# A nanobody against a Lentisphaerota dehydratase

A lone proline stands out in the site studied here, set in a loop beside strands that mix small, nonpolar and basic side chains. The site belongs to a 3-hydroxyacyl-ACP dehydratase from an unclassified Lentisphaerota bacterium, and the binder was a 120-residue nanobody. All structures were predicted, and the effect of each edit was calculated from interface scores, never measured by experiment.

Target sequence: MSDSFLRNALRQRLRAIAIADDRRSGSLSITFDRAFPGFDGHFAEQSIVPGLCFIQLAVILAEEIRSQPTRLAEIIRLKSLKPIQPEESVNLALTRRNGRWQAVTTTPAGETVCQLLFTVKDA

Starting nanobody: QVQLQESGGGLVQAGGSLRLSCAASGSISDFPVTGWYRQAPGKQRELLASIINFGLTNYADSVKDRFTISRDNAKNTVYLQINSLKPEDTAVYYCNSKTVDDDLTEYHYWGQGTQVTVSS

Predicted starting complex, target first:
């Protein structure tokens, strides 16, 4: 699956997007329904959300906060802590600081799914 | 050094309401996840509600129609409005905030708790 196809599939599923007035932080929610293309044709009996989805979600939210086309420049640090299966939801919180972005993805119950420290550039 | 202070507990009649506050002081990171928990005698501490950033909220099924979590960023305070209280809601209520540093290390901060007692 191409990055633009995956990015569009993620965008179609976003909900509860909120951006702070100072445009330094934001959040979103997403549910990975069984029709999500990231599950297509690979491990039907053990489908999990590919880890790169959380990176793309963070970049999408950074793009919304920046209000201009945005792409990933560098992954400084990444921790993947909990797998996510079809029909599960996550919340992603994003904060800009010191020229970097920090994303923390959690379950609705507050368990950490993924943590990411990264930079972006104009697309 | 983050410190959390709960307030707003007390004795209330069944059917009543309280507003609990969790005030944060010190160097709170820009992006805390804050949750409200309770622990009744002889029971395990349970998560009631959480708020991420300014708008993403989650609730335990047991309280979702009666409790509301909110955040006032100007006061650096998270609230839990608890309505239609029942004797079963009697517990010590705690807030917890989670921060993540630049090494992606999580830090958890707890308040001391505030007692809520609901009489019949």
């Amino acid at each position: 699956m191409s990055d633009s196809f995956l990015r569009n599939a993620l965008r179609q599923r976003l909900r509860a997007i909120a951006i702070a007035d100072d445009r330094r932080s934001g959040s979103l929610s997403i549910t990975f329904d069984r029709a999500f293309p990231g599950f297509d044709g690979h491990f039907a009996e053990q489908s999990i959300v590919p880890g790169l989805c959380f990176i793309q979600l963070a970049v999408i939210l950074a793009e919304e906060i920046r209000s201009q086309p945005t792409r990933l420049a560098e992954i400084i640090r990444l921790k993947s802590l909990k797998p996510i299966q079809p029909e599960e939801s996550v919340n992603l919180a994003l904060t800009r600081r010191n020229g970097r972005w920090q994303a923390v993805t959690t379950t609705p119950a507050g368990e950490t799914v993924c943590q990411l420290l990264f930079t972006v550039k104009d697309a | 050094q983050v410190q959390l202070q709960e307030s707003g507990g007390g004795l209330v009649q069944a059917g009543g309401s309280l507003r609990l506050s969790c005030a944060a002081s010190g160097s709170i990171s820009d992006f805390p996840v804050t949750g409200w928990y309770r622990q009744a005698p002889g029971k395990q501490r349970e998560l009631l509600a959480s708020i991420i950033n300014f708008g993403l909220t989650n609730y335990a099924d047991s309280v979702k129609d009666r409790f509301t979590i909110s955040r006032d960023n100007a006061k650096n305070t998270v609230y839990l409005q608890i309505n239609s209280l029942k004797p079963e809601d009697t517990a010590v209520y705690y807030c917890n905030s989670k921060t993540v540093d630049d090494d992606l290390t999580e830090y958890h901060y707890w308040g001391q708790g505030t007692q809520v007692t609901v009489s019949s």

Numbering is sequential along each chain and follows no antibody scheme. Each mutant was built from, and compared with, the best design so far.

## CDR1 and CDR2 over the strands

I52T, in CDR2, weakened the modelled interaction. Ile52 had rested against the target's Asn91 and Ala93, and the mutant could not be placed with confidence. In these surroundings, the smaller, more polar threonine may have been unable to replace that packing.

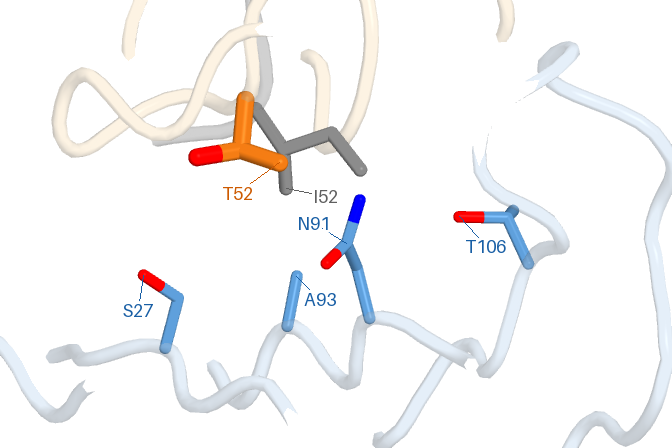
I52T beside target Ser27, Asn91, Ala93 and Thr106, with the old side chain in gray, the new one in orange and target residues in blue. Throughout, dashed lines are the polar contacts of just the one model drawn; the text follows the consensus of the predictions, so the two can differ.

S29Y, in CDR1, left the score essentially unchanged. Serine had only grazed the target's Arg97, and tyrosine found no lasting partner, suggesting a position at the margin of the interface. The edit was not kept.

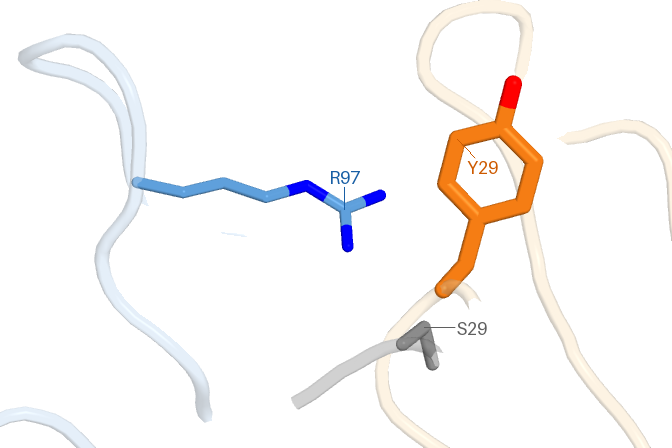
S29Y near target Arg97.

With P32V, also in CDR1, the modelled interaction became stronger, and the edit was carried forward. Proline had made no consistent contact, whereas valine packed against the target's Val104, plausibly covering a nonpolar patch. Binder Ser50 also gained a hydrogen bond to the backbone of target Pro108, while binder Leu104 lost touch with target Leu78.

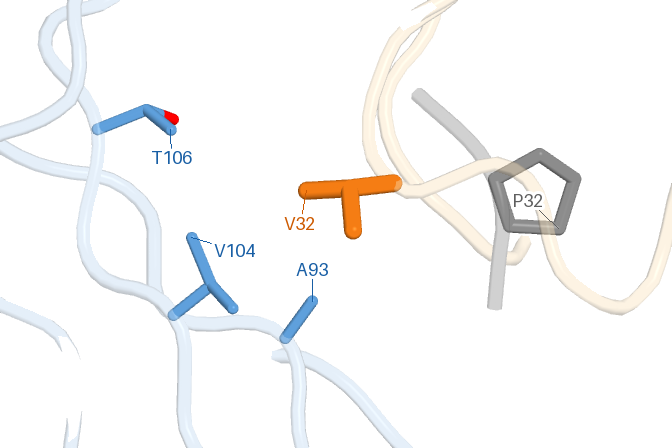
P32V with target Ala93, Val104 and Thr106.

## CDR3 and the neighbouring loops

The next mutant combined V32M in CDR1, I52S in CDR2, and D102H and L104E in CDR3, and was far inferior by the score. No reliable pose emerged. Val32 and Ile52 had both supplied packing, while Asp102 had only brushed the target. Leu104 had lain against target Arg77, Lys79, Gln115 and Leu116, with a backbone hydrogen bond to Lys79. Glutamate might seem suited to those basic residues, but their long hydrocarbon stems can also cradle a leucine. No single edit could be blamed.

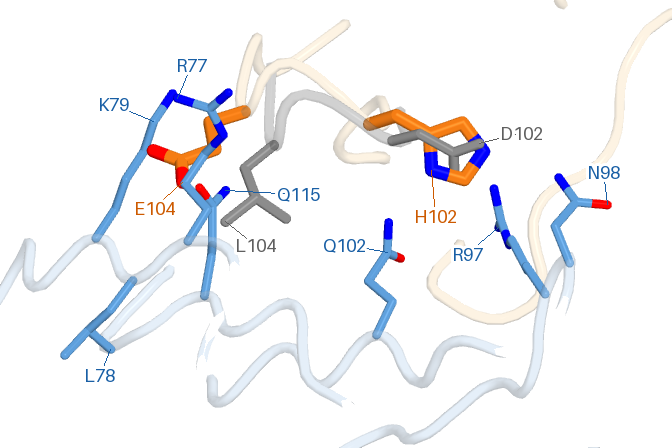
L104E and D102H laid onto the earlier design's pose, near target Arg77, Lys79, Arg97 and Gln115.

E106Y, in CDR3, made the modelled interaction much weaker. Glu106 had hydrogen-bonded to the target's Thr112 and Gln115, and with tyrosine the binding mode became uncertain. A carboxylate can accept hydrogen bonds from several directions, an arrangement that a bulky phenol probably could not reproduce.

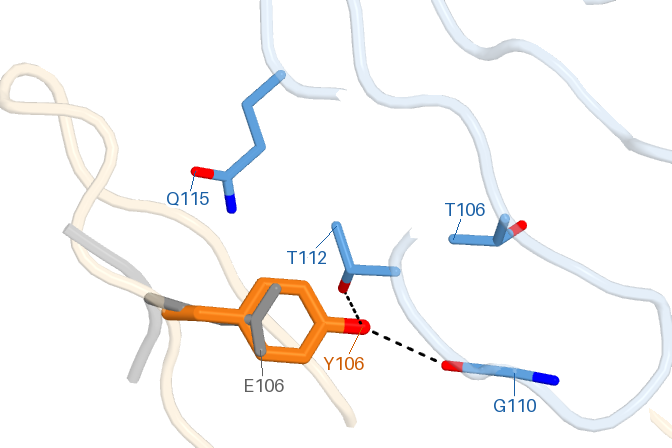
E106Y among target Thr106, Gly110, Thr112 and Gln115.

N58L in CDR2, together with V100S and L104I in CDR3, gave a greatly inferior score and no trustworthy pose. Asn58 had touched the target's Pro108, and Val100 had packed against its Gln102 and Val104. Serine offers less nonpolar surface than valine, and isoleucine branches closer to the backbone than leucine. Either could have spoiled the fit of CDR3, but the edits were not separated.

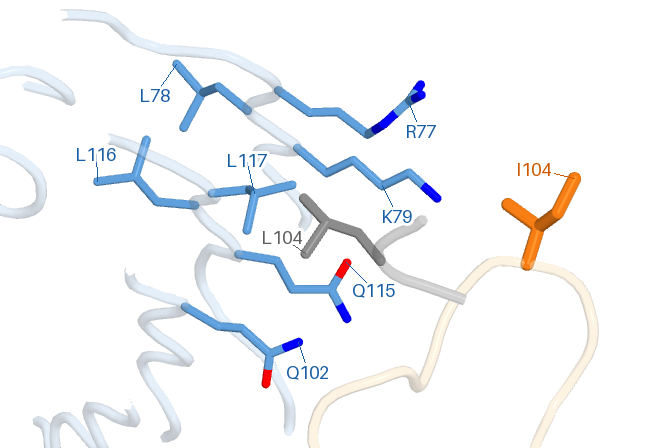
L104I laid onto the earlier design's pose, near target Arg77, Lys79, Gln115 and Leu116.

V33L in CDR1, with I52M and N53S in CDR2, made no appreciable difference to the score and was set aside. Leu33 touched target Gly110 as valine had, and Met52 preserved the packing on Asn91 and Ala93 while reaching Leu92. Ser53 lost asparagine's contacts with target Ser27 and Ala93, and binder Ser50 lost its hydrogen bond. Small gains and losses may have cancelled.

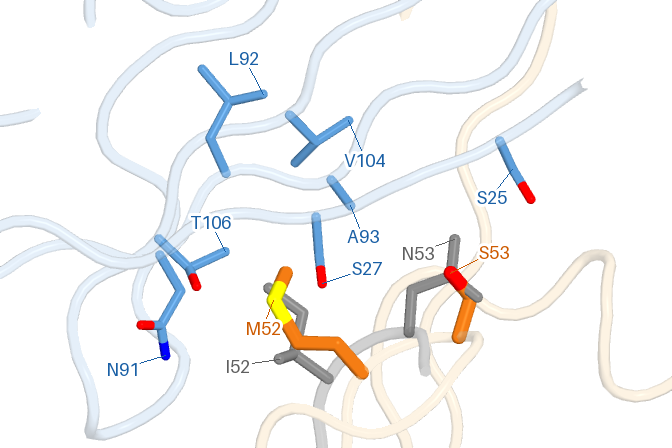
I52M and N53S near target Ser27, Asn91, Leu92 and Ala93.

A much weaker modelled interaction followed from K98Y, D102Q and L104D, all in CDR3. The complex could not be modelled confidently. Lys98 had donated hydrogen bonds to target Thr112 and the backbone of Gly110, a role tyrosine would struggle to copy, and a short acid had replaced the well-packed Leu104. Both seemed likelier causes than the loss of the lightly engaged Asp102, though none was tested alone.

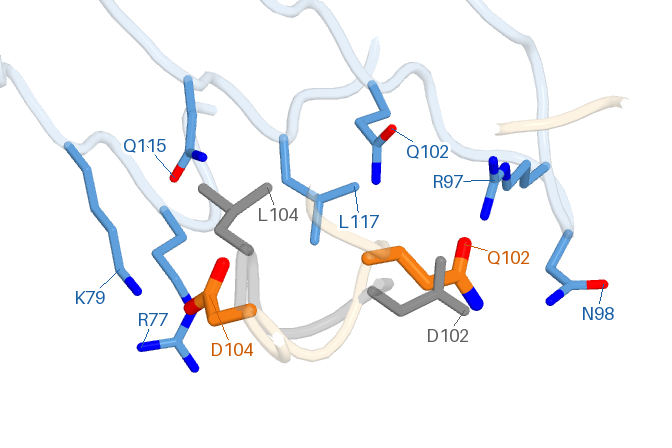
L104D and D102Q laid onto the earlier design's pose, near target Arg77, Lys79, Arg97 and Leu117.

The mutant carrying S50R in CDR2 and D103N and E106T in CDR3 scored far below the best design so far, and its placement was unresolved. Arginine may have been too large where Ser50 had bonded to the backbone of target Pro108, and threonine too short to inherit the bonds of Glu106. Asp103 had made only glancing contact with target Arg77 and Lys79.

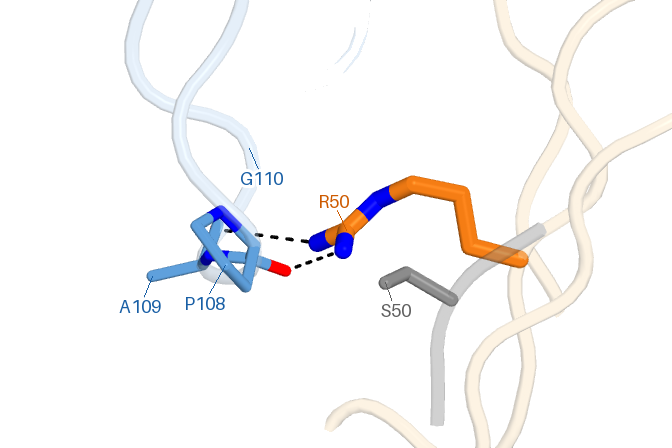
S50R beside target Pro108, Ala109 and Gly110.

## The tip of CDR2

N53I, F54A and L56I together strengthened the modelled interaction, and all were retained. Ile53 kept the backbone hydrogen bond to target Ser27 and the contact with Ala93, and added Ser25. Phe54 had lain on target Ala20, Ser25 and Gly26, whereas alanine settled against Ala18, Ile19, Ala20 and Gly26. Ile56 extended its packing from target Ser27 and Leu28 to Ala16 and Ile17, although binder Ser50 lost its hydrogen bond. Compact nonpolar side chains may have let the loop lie closer to these small target residues, but the credit belonged to the set.

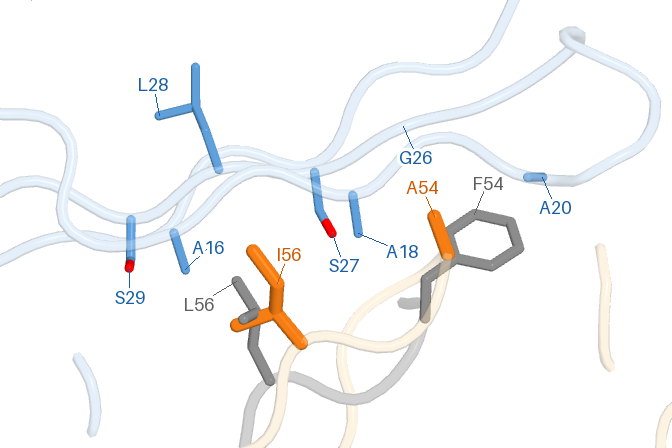
L56I and F54A over target Ala16, Ala18, Ala20, Gly26, Ser27 and Leu28.

## CDR3 along the basic strands

V100D was inferior by the score. Valine had packed on the target's Gln102 and Val104 and made a backbone hydrogen bond to Gln102, whereas aspartate bonded to Gln115 instead. Binder Asp103 and Leu104 gained backbone hydrogen bonds, but Lys98 lost its bond to target Gly110 and Glu106 its bond to Gln115. A charge at this nonpolar spot apparently rearranged the loop at a net cost.

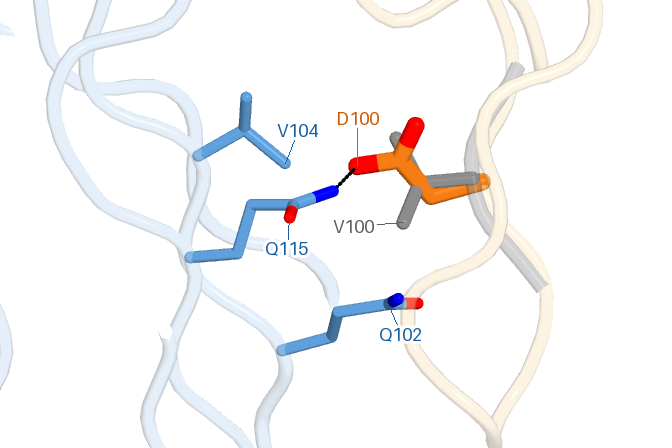
V100D with target Gln102, Val104 and Gln115.

The score hardly moved with D103G, which was not adopted. Glycine, like aspartate, merely skimmed target Arg77 and Lys79, so the acid seemed to contribute little despite its basic neighbours.

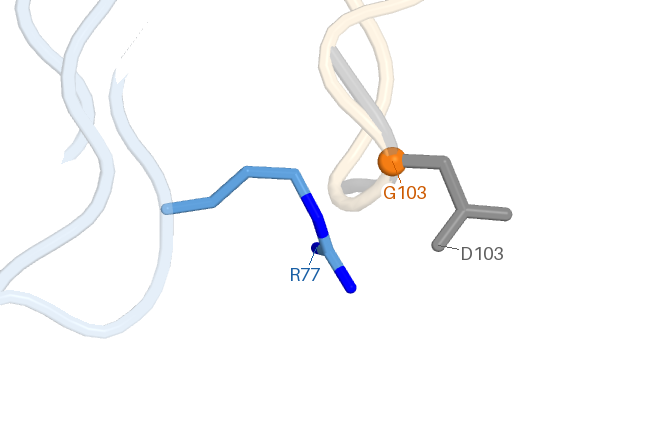
D103G near target Arg77.

## CDR2 between the strands and the proline loop

I56L, a return to the starting residue, left the modelled interaction about as strong, and isoleucine stayed. Leucine touched target Ala18 in place of Ile17 while keeping Ala16, Ser27 and Leu28. Either isomer appeared to serve, which suggested that the earlier CDR2 gain owed more to positions 53 and 54.

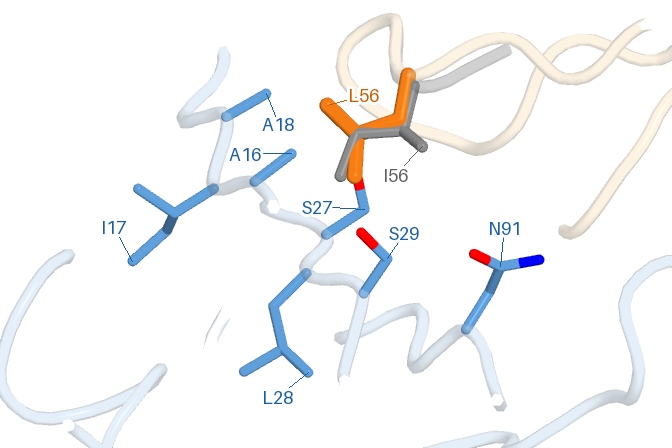
I56L over target Ala16, Ile17, Ala18, Ser27 and Leu28.

N58W was neither superior nor inferior by the score and was also left behind. Tryptophan added target Ala109 to the existing contact with Pro108. Elsewhere, binder Leu104 regained target Leu78 and Ile56 lost Ile17. There seemed to be room for a large ring beside the proline, but little reward.

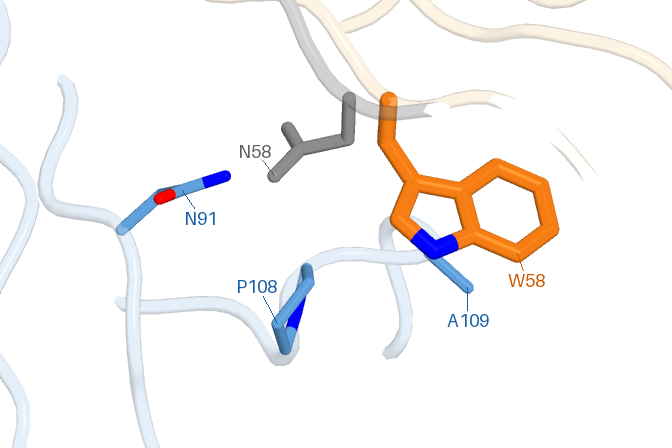
N58W beside target Asn91, Pro108 and Ala109.

I52T, tried again on the current design, made the modelled interaction stronger and was kept. Isoleucine had packed on target Ser27, Asn91 and Ala93; threonine retained Asn91 and hydrogen-bonded to Ser27. The backbone bond to Ser27 passed from binder Ile53 to Ala54, which drew away from target Ile19 and Ala20, and Ile56 reached target Ser29. The same edit had been harmful before positions 32, 53, 54 and 56 changed, so the remodelled loop had probably brought the hydroxyl within reach of a partner.

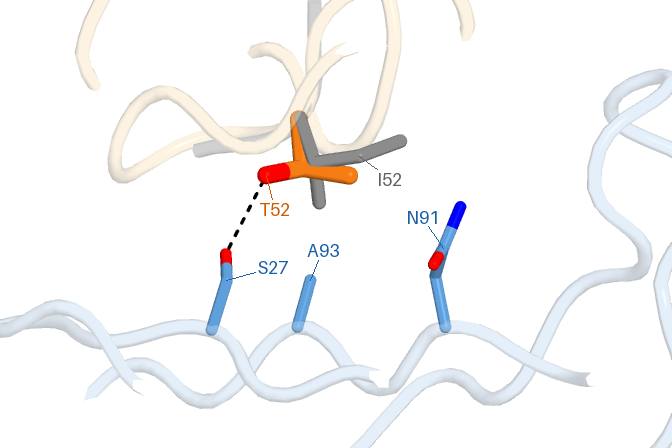
I52T with target Ser27, Asn91 and Ala93.

## CDR1 and the middle of the sheet

Combining V32F in CDR1, A54Q in CDR2 and E106Y in CDR3 sharply weakened the modelled interaction, leaving no dependable pose. Val32 had touched target Val104, and Ala54 had fitted closely against target Ala18, Gly26 and Ser27. E106Y had already been very damaging alone and could have accounted for the result, so little could be concluded about the other edits.

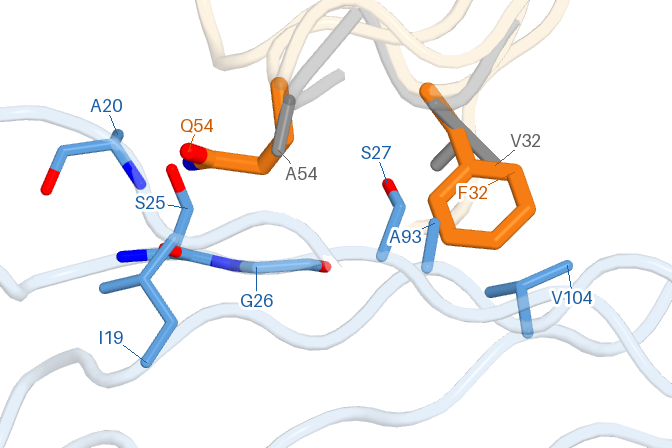
A54Q and V32F laid onto the earlier design's pose, near target Ala20, Gly26, Ser27, Ala93 and Val104.

S29P, V32F and V33L in CDR1, with D103G in CDR3, proved superior by the score and were carried forward. Phe32 covered target Thr106 as well as Val104, and Leu33 touched Gly110, where valine had by then lost steady contact. Pro29, like serine, found no stable partner. Gly103 gave up a salt bridge that aspartate made to target Arg77 in this background. Binder Asp30 gained packing on target Thr95 and Asp102 on Leu117, while Lys98 lost its bond to Thr112. Broader nonpolar coverage by CDR1 was a plausible explanation, although no edit was isolated in this design.

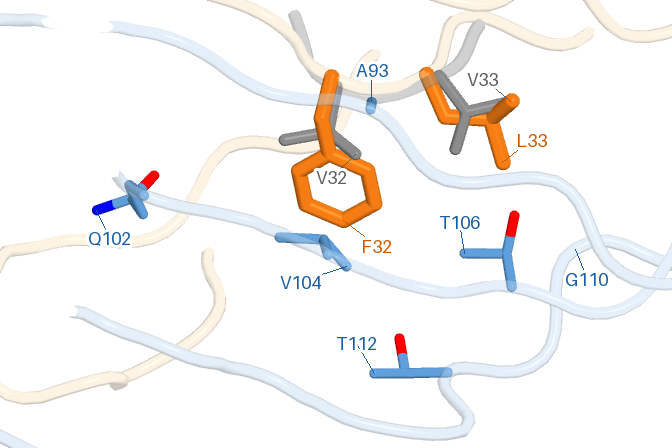
V32F and V33L near target Ala93, Val104, Thr106 and Gly110.

## What the target asks of a binder

That mutant was the best overall, with a confidently predicted interface and a modelled interaction far stronger than that of the starting nanobody.

Final nanobody: QVQLQESGGGLVQAGGSLRLSCAASGSIPDFFLTGWYRQAPGKQRELLASITIAGITNYADSVKDRFTISRDNAKNTVYLQINSLKPEDTAVYYCNSKTVDDGLTEYHYWGQGTQVTVSS

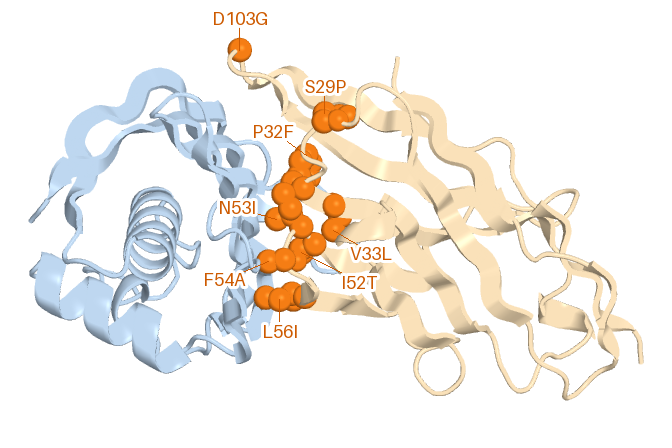
The final complex, with the target in pale blue, the binder in pale orange and side chains that differ from the start as orange spheres.

The predictions favored nonpolar cover for the target's Val104, supplied by valine or phenylalanine at binder position 32 and valine at 100. Over the small residues from target Ala16 to Ser29, they favored a compact CDR2, with isoleucine at 53, alanine at 54 and either leucine or isoleucine at 56. Threonine at 52, bonding to target Ser27, was preferred only once that loop and position 32 had changed.

In CDR3, the favored designs kept Lys98 bonded to the backbone of target Gly110, Glu106 bonded to Thr112 and Gln115, and Leu104 against Arg77 and Lys79. The clearest edits to avoid were aspartate at 100 and tyrosine at 106. Replacing Lys98 or Leu104 also looked risky, although it was tried only alongside other edits. Binder positions 29, 58 and 103 tolerated the substitutions tried singly, and neither extra bulk at the margin nor an acid merely near a basic residue was enough to improve predicted binding.